# Mutating a minibinder against a DUF4431 protein

The target was a DUF4431 domain-containing protein from Acetobacteraceae. Its binding site combined a hydrophobic strand with neighboring loops rich in polar and charged side chains.

Target sequence: MNTYTSGILAVILGVVPVSSLNAREFLSYEPSTVSVHGSIQRVPCIASEGQRMAPECKVLRLEINSPVDIGGGSQIDTPVTNQKYFDIVLVQKSMVAGSTGPEARVALSDLVGKPVTAVGSLTYAPTRGTTKVRFVVKDIEEVIGK

Starting minibinder, 70 residues: MLKLTAILDIPDEHMPIAVEVEILEFTEDGYIIFRWEGKIYEMKLGTIEEFPVTYNGKDALLEVKGYIPQ

Here is the predicted structure of the unmutated complex.
């Protein structure tokens, strides 16, 4: 018997969840720029056909605070739902995440496990990595005290 | 010059890199001919393909989406 579940169901029916405007957020694929809140985690690399993995291979992945739905891309950019993780991608022309000032610079590895705000674009790149949608970083900064 | 953004996945690196590849030609039978780091590649339009490549003396994989944004 699970009467507590029944009581919870009644509360759910009774409006306690603030769900009327809290539907899962929708984000657009590139070229849109998006801003998300989350944290960076370090996870093992995923081997693919023909690829040799170093034993210590790790990649950085963004875990956002709430899952999102993603769409609005080209016809080969498959819409996805309920996404909470994005493999992080840097841009070759710059190995530096964006900055709030001329001298500020944030190394991504130093942000692992800290709350961050990340600005960038979402790209559908499904053949590799731990996620089908990757976050191409323009700027990422630690959230301090709020 | 027309370019596509591709994802370069390098083993032993914990960070993939977004790179640009140069489009040389769209063929009439639906292929894209592109160049990256001095080498020429072919892929079918409307597909996503991986190409084994060499980057800084290391084996890597280049993931390319064969779609030109309208």
């Amino acid at each position: 018997m699970n009467t507590y579940t029944s009581g919870i169901l009644a509360v759910i029916l009774g409006v306690v969840p603030v769900s009327s405007l809290n539907a899962r957020e929708f984000l657009s694929y590139e070229p849109s720029t998006v801003s998300v809140h989350g944290s960076i985690q370090r996870v093992p690399c995923i081997a693919s056909e023909g690829q040799r993995m170093a034993p210590e291979c790790k990649v950085l992945r963004l875990e956002i605070n709430s899952p999102v739905d993603i769409g609005g891309g080209s016809q080969i950019d498959t819409p996805v739902t309920n996404q909470k993780y994005f493999d992080i991608v840097l841009v070759q022309k710059s190995m530096v995440a964006g900055s709030t000032g001329p001298e500020a610079r944030v190394a991504l590895s130093d942000l692992v496990g800290k709350p961050v705000t990340a600005v960038g674009s979402l790209t559908y790149a499904p053949t590799r990595g731990t996620t089908k949608v990757r976050f191409v970083v323009k700027d990422i900064e630690e959230v301090i005290g709020k | 010059m027309l370019k596509l953004t591709a994802i370069l996945d390098i083993p032993d690196e914990h960070m993939p890199i977004a790179v640009e590849v140069e489009i040389l030609e769209f063929t009439e039978d639906g292929y894209i001919i592109f160049r990256w780091e001095g080498k020429i590649y072919e892929m079918k339009l409307g597909t996503i393909e991986e190409f084994p490549v060499t980057y800084n003396g290391k084996d890597a994989l280049l993931e390319v989406k064969g779609y030109i944004p309208q």

All structures and binding changes described here were computed from predicted interfaces, not measured.

At the start, the binder's Pro16 and Ala18 formed backbone hydrogen bonds along the target's Leu90 to Gln92 segment. Elsewhere, binder acids paired with target Arg128 and Arg134.

## Design 1: G46N

In the G46N variant, the binder's predicted hold on the target was essentially unchanged. Gly46, in the binder's fifth strand, had only grazed target Ile76, whereas asparagine hydrogen-bonded to target Gln75. Such a bond may do little more than replace one with water. The starting design remained the current lead.

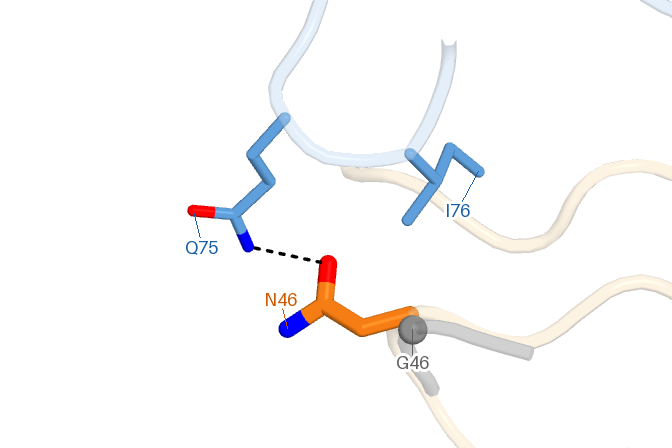
G46N near target Gln75 and Ile76, with the old side chain gray, the new one orange and target residues blue. In every panel, a dashed line is a polar contact in that particular model; the text goes by what most predictions agree on, which may be fewer bonds.

## Design 2: D9N and A18I

Computed binding strength for the D9N/A18I variant seemed far lower than for the current lead. Binder Asp9 had formed a salt bridge with target Arg134, and binder Ala18 had bonded to the backbone of target Leu90 and Gln92. No reliable complex emerged. Either the lost charge or crowding by the branched isoleucine could have been responsible.

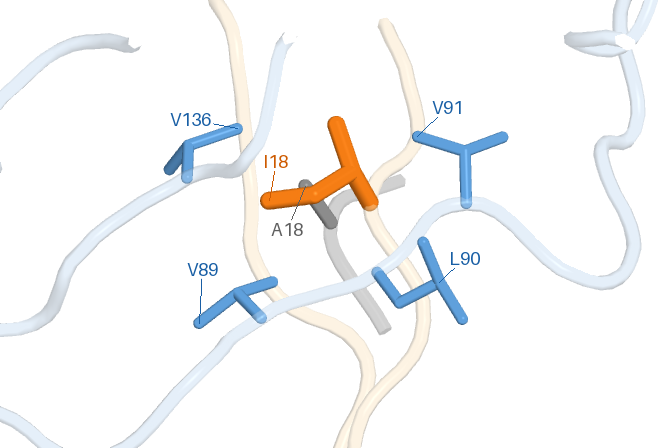
A18I near target Val89, Leu90, Val91 and Val136.

## Design 3: M15V

What M15V did, basically, was sharply reduce predicted binding. Met15 had reached from a binder loop to target Leu60, Ile88, Leu90 and Leu108, and the variant could not be placed with confidence. In this background, the shorter valine may have been insufficient to anchor the loop.

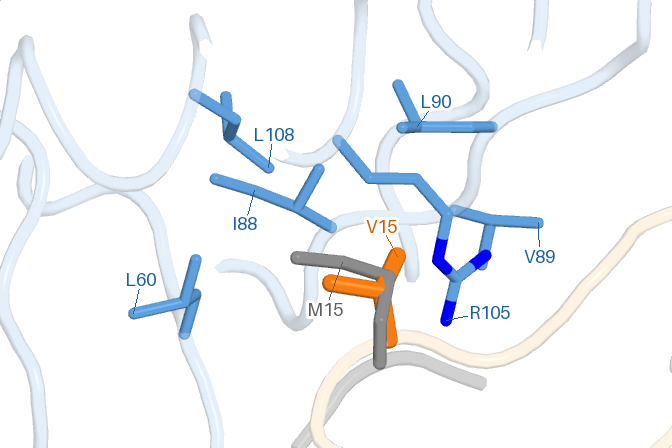
M15V near target Leu60, Ile88, Leu90 and Leu108.

## Design 4: H14Y and E20D

The H14Y/E20D variant's modelled affinity for the target was roughly maintained. Binder position 14 traded packing on target Lys58 for packing on target Met53, apparently an even exchange. Neither acid at binder position 20 made a lasting contact. The mutations were not kept.

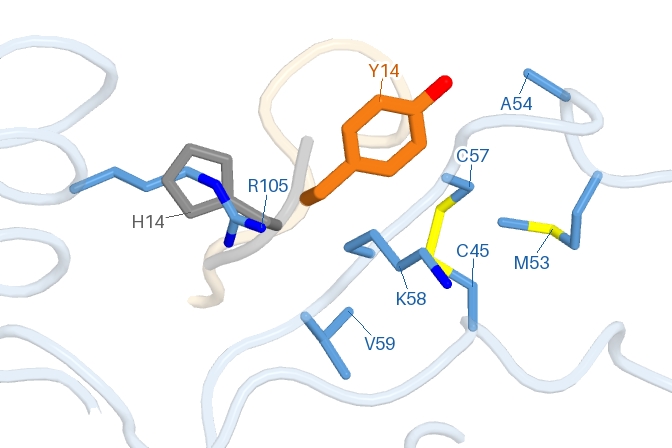
H14Y near target Met53, Cys57 and Lys58.

## Design 5: I7V and E63L

Per the model, I7V with E63L probably impaired recognition of the target. Binder Ile7 had rested on target Val89, while binder Glu63 had hydrogen-bonded to target Thr127 and paired with target Arg134. The new binding arrangement was uncertain. Leucine cannot replace a carboxylate's polar interactions, though shortening position 7 may also have mattered.

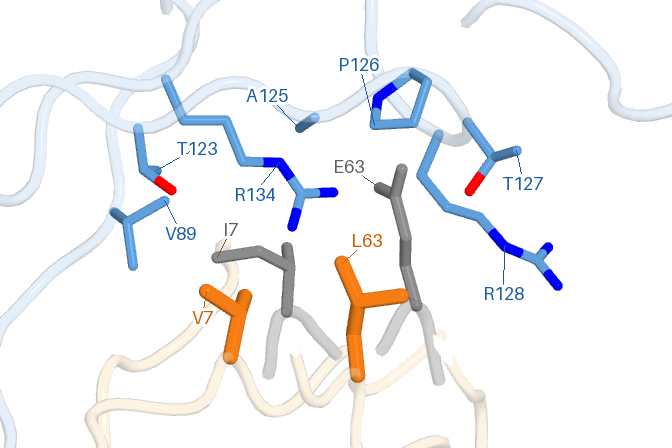
E63L and I7V near target Val89, Thr127 and Arg134.

## Design 6: I48K and E50H

Our calculations indicated that I48K with E50H strongly disfavored complex formation. Binder Ile48 had lain against target Tyr124 and Pro126, and binder Glu50 had engaged target Thr127 and Arg128. No dependable structure resulted. Placing a charge on a hydrophobic patch and removing an arginine's acidic partner were both plausible costs.

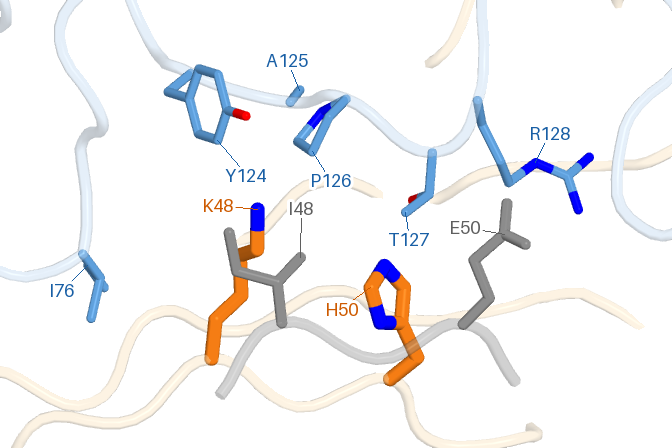
I48K and E50H near target Tyr124, Pro126, Thr127 and Arg128.

## Design 7: E63R and G66A

In the E63R/G66A variant, the binder's predicted hold on the target was much weaker. Arginine replaced the binder glutamate that had paired with target Arg134, while binder Gly66 had merely brushed target Ile76. The model found no convincing fit. Charge repulsion was a likely cause, although the added methyl group could not be excluded.

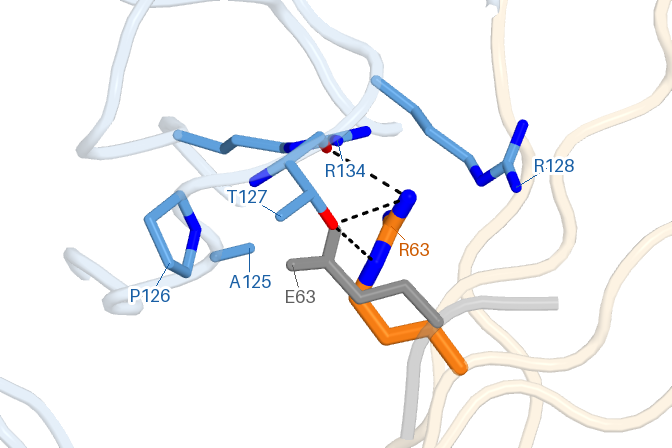
E63R near target Thr127, Arg128 and Arg134.

## Design 8: A18L and Y67L

Predicted binding strength for the A18L/Y67L variant seemed far higher than for the current lead. Binder Leu18 kept alanine's backbone bonds and added packing against target Val91 and Met95. Binder Leu67 touched target Ser74 and Ile76, as tyrosine had. The binder's Glu20 and Ile48 also gained contacts with target Met95 and Ile76, respectively. Greater hydrophobic burial probably helped, though this design could not separate the mutations. Both entered the current lead.

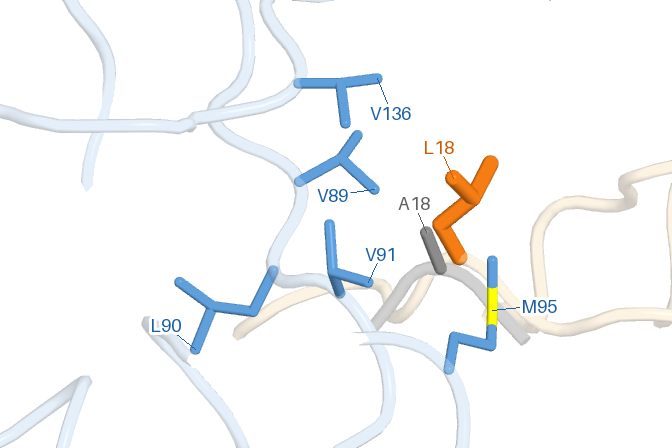
A18L near target Leu90, Val91 and Met95.

## Design 9: V19Y and L61Y

The combined effect of V19Y and L61Y was to reduce predicted binding. Binder Tyr19 kept valine's packing on target Gln92 and added a hydrogen bond, while binder Tyr61 stayed against target Arg128. Despite some new contacts elsewhere, binder Leu18 and Glu20 lost target Met95, and binder Leu67 lost target Ser74. The larger rings may have shifted the binder's seating.

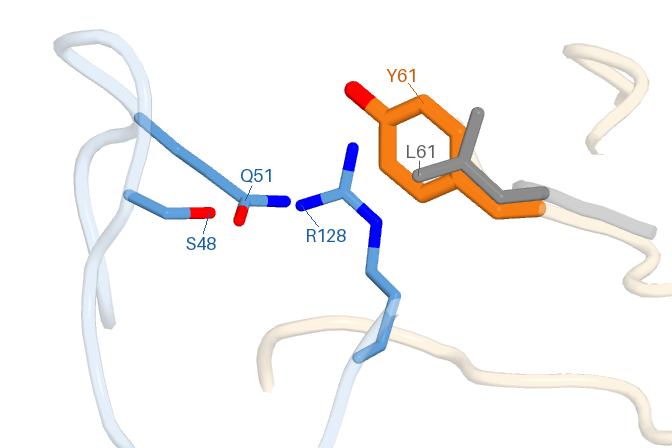
L61Y near target Ser48, Gln51 and Arg128.

## Design 10: H14E

The H14E variant's computed affinity for the target increased. In the current lead, binder His14 had touched target Cys57. Glutamate instead formed a salt bridge with target Arg42, along with packing and a backbone hydrogen bond to target Leu60. The charge pairing plausibly drew the loop close enough for the backbones to meet. H14E was carried forward.

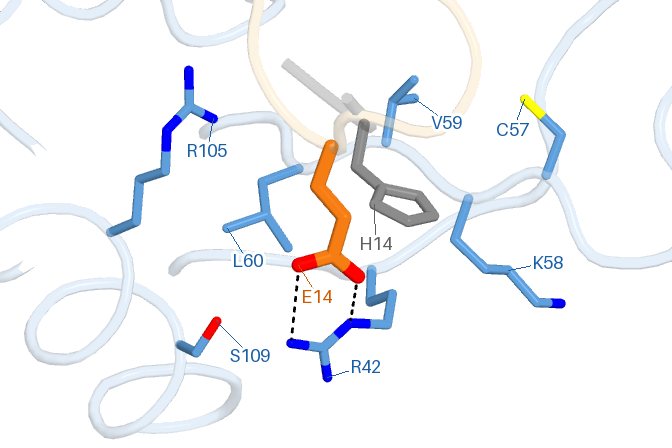
H14E near target Arg42, Cys57 and Leu60.

## Design 11: P16L and I17L

Per the model, P16L with I17L probably impaired recognition of the target severely. Binder Leu16 added a backbone bond to target Ile88, and binder position 17 moved from target Gln92 to Leu90. Farther away, binder Asp9 lost its salt bridge to target Arg134, and packing on target Tyr124 and Ala125 suffered. Proline's rigidity may have helped keep these regions aligned.

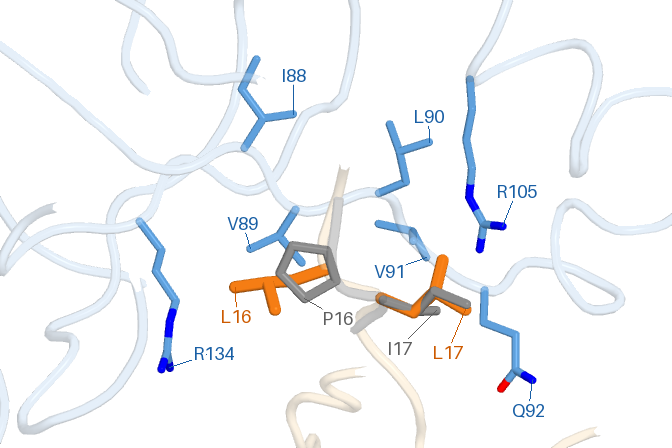
P16L and I17L near target Ile88, Leu90, Gln92 and Arg134.

## Design 12: T5D

Our calculations indicated that T5D disfavored complex formation. Thr5, in the binder's first strand, had only skimmed target Glu30 and Met95. Aspartate put a negative charge beside that glutamate, and binder Leu18 lost its packing on target Val91. Repulsion at the margin apparently disturbed the interface.

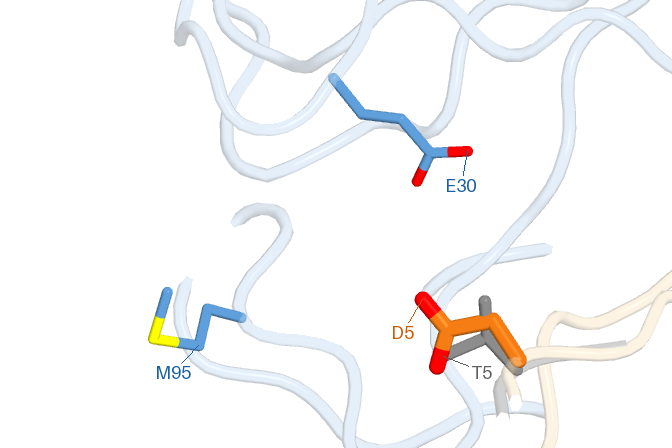
T5D near target Glu30 and Met95.

## Design 13: M15V and G46N

In the M15V/G46N variant, the binder's predicted hold on the target was stronger. Binder Val15 retained target Leu60, Ile88 and Leu90, gave up Arg105 and Leu108, and gained Val89. Binder Asn46 again bonded to target Gln75, and binder Glu14 added packing on target Lys58. Both mutations joined the current lead.

Tested separately on the starting design, M15V had been very harmful and G46N neutral. Perhaps Glu14 and Leu18 now secured the binder loop well enough to accommodate valine, but the contacts did not settle the cause.

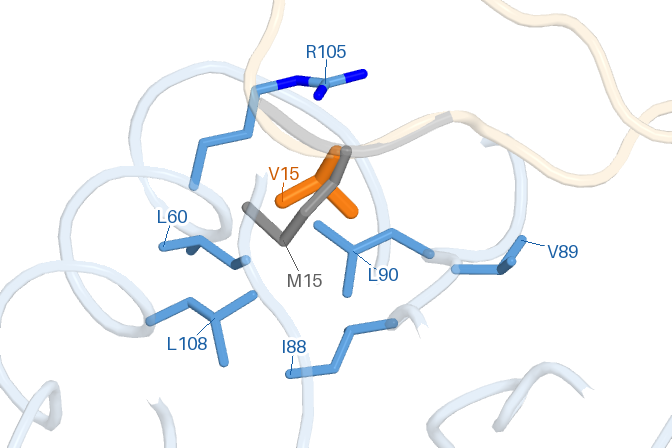
M15V near target Leu60, Ile88, Val89 and Leu90.

## Design 14: L18A

Modelled binding strength for the L18A variant seemed lower than for the current lead. Alanine preserved the backbone bonds but lost the packing on target Val91. The binder's Glu63 and Lys65 also lost hydrogen bonds to the target backbone. This reversion isolated position 18 and suggested that leucine's side chain had contributed to the earlier gain.

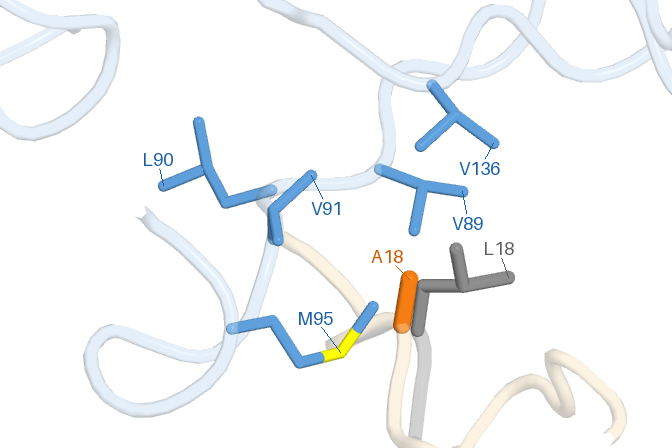
L18A near target Leu90, Val91 and Met95.

## Design 15: V15Q and K65Y

What V15Q and K65Y did together was greatly reduce predicted binding. Binder Val15 had occupied the hydrophobic patch around target Ile88. Binder Lys65 had formed salt bridges with target Glu30 and Asp77 and hydrogen bonds with target Thr123 and Tyr124. No trustworthy complex was obtained. Burying a polar amide, removing the positive charge, or both could explain the loss.

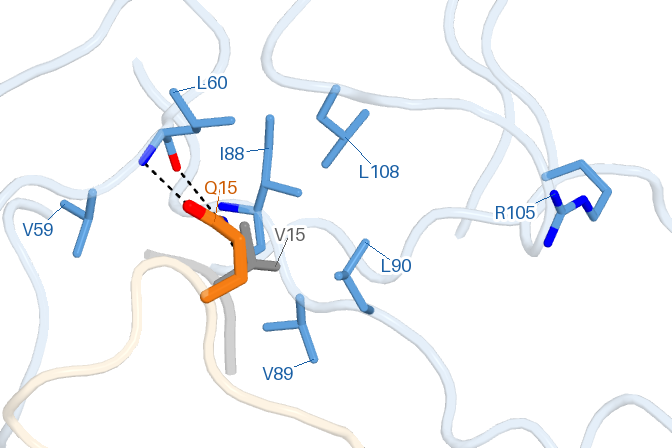
V15Q near target Leu60, Ile88 and Leu90.

## Design 16: E14F and Y55T

The E14F/Y55T variant's expected affinity for the target decreased steeply. Binder Phe14 kept the backbone bond to target Leu60 and reached target Arg105, but forfeited the salt bridge to target Arg42. Binder position 55 lost a faint contact with target Gln92, and binder Asp9 switched its salt bridge from target Arg134 to Arg128. The missing charge at position 14 was a plausible cause, although Y55T may have unsettled the binder's own strand.

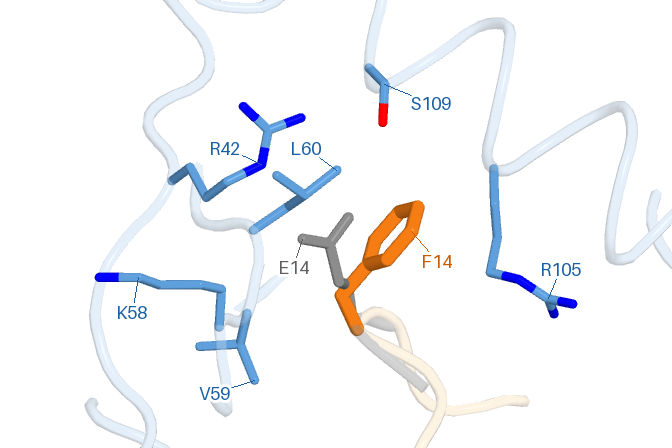
E14F near target Arg42, Leu60 and Arg105.

## What this target wants from a binder

The best design overall was design 13, carrying H14E, M15V, A18L, G46N and Y67L. It had a confidently modelled interface and was predicted to bind far better than the starting design.

Final sequence: MLKLTAILDIPDEEVPILVEVEILEFTEDGYIIFRWEGKIYEMKLNTIEEFPVTYNGKDALLEVKGLIPQ

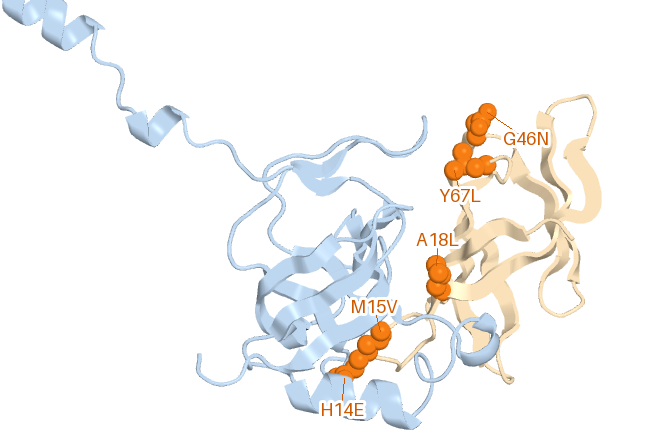
The final complex, with the target pale blue, the binder pale orange and side chains that differ from the start as orange spheres.

The predictions favored a binder whose residues 14 to 18 made backbone bonds with target Leu60, Leu90 and Gln92. That stretch did best with glutamate at 14 facing target Arg42, a hydrophobic residue at 15, proline at 16 and leucine at 18 against target Val91. The suitable size at 15 depended on the surrounding sequence.

Elsewhere, the favored designs retained binder acids at 9, 50 and 63 for target Arg128 and Arg134, lysine at 65 for target Glu30 and Asp77, and hydrophobic side chains at 48 and 67 around target Ile76. Much of that evidence came from paired mutations, leaving individual contributions uncertain.

The predictions argued against breaking salt bridges, bringing like charges together and placing polar groups on hydrophobic patches. They also disfavored the paired tyrosines at binder positions 19 and 61 and the paired leucines at 16 and 17, where a new local hydrogen bond came with lost contacts elsewhere.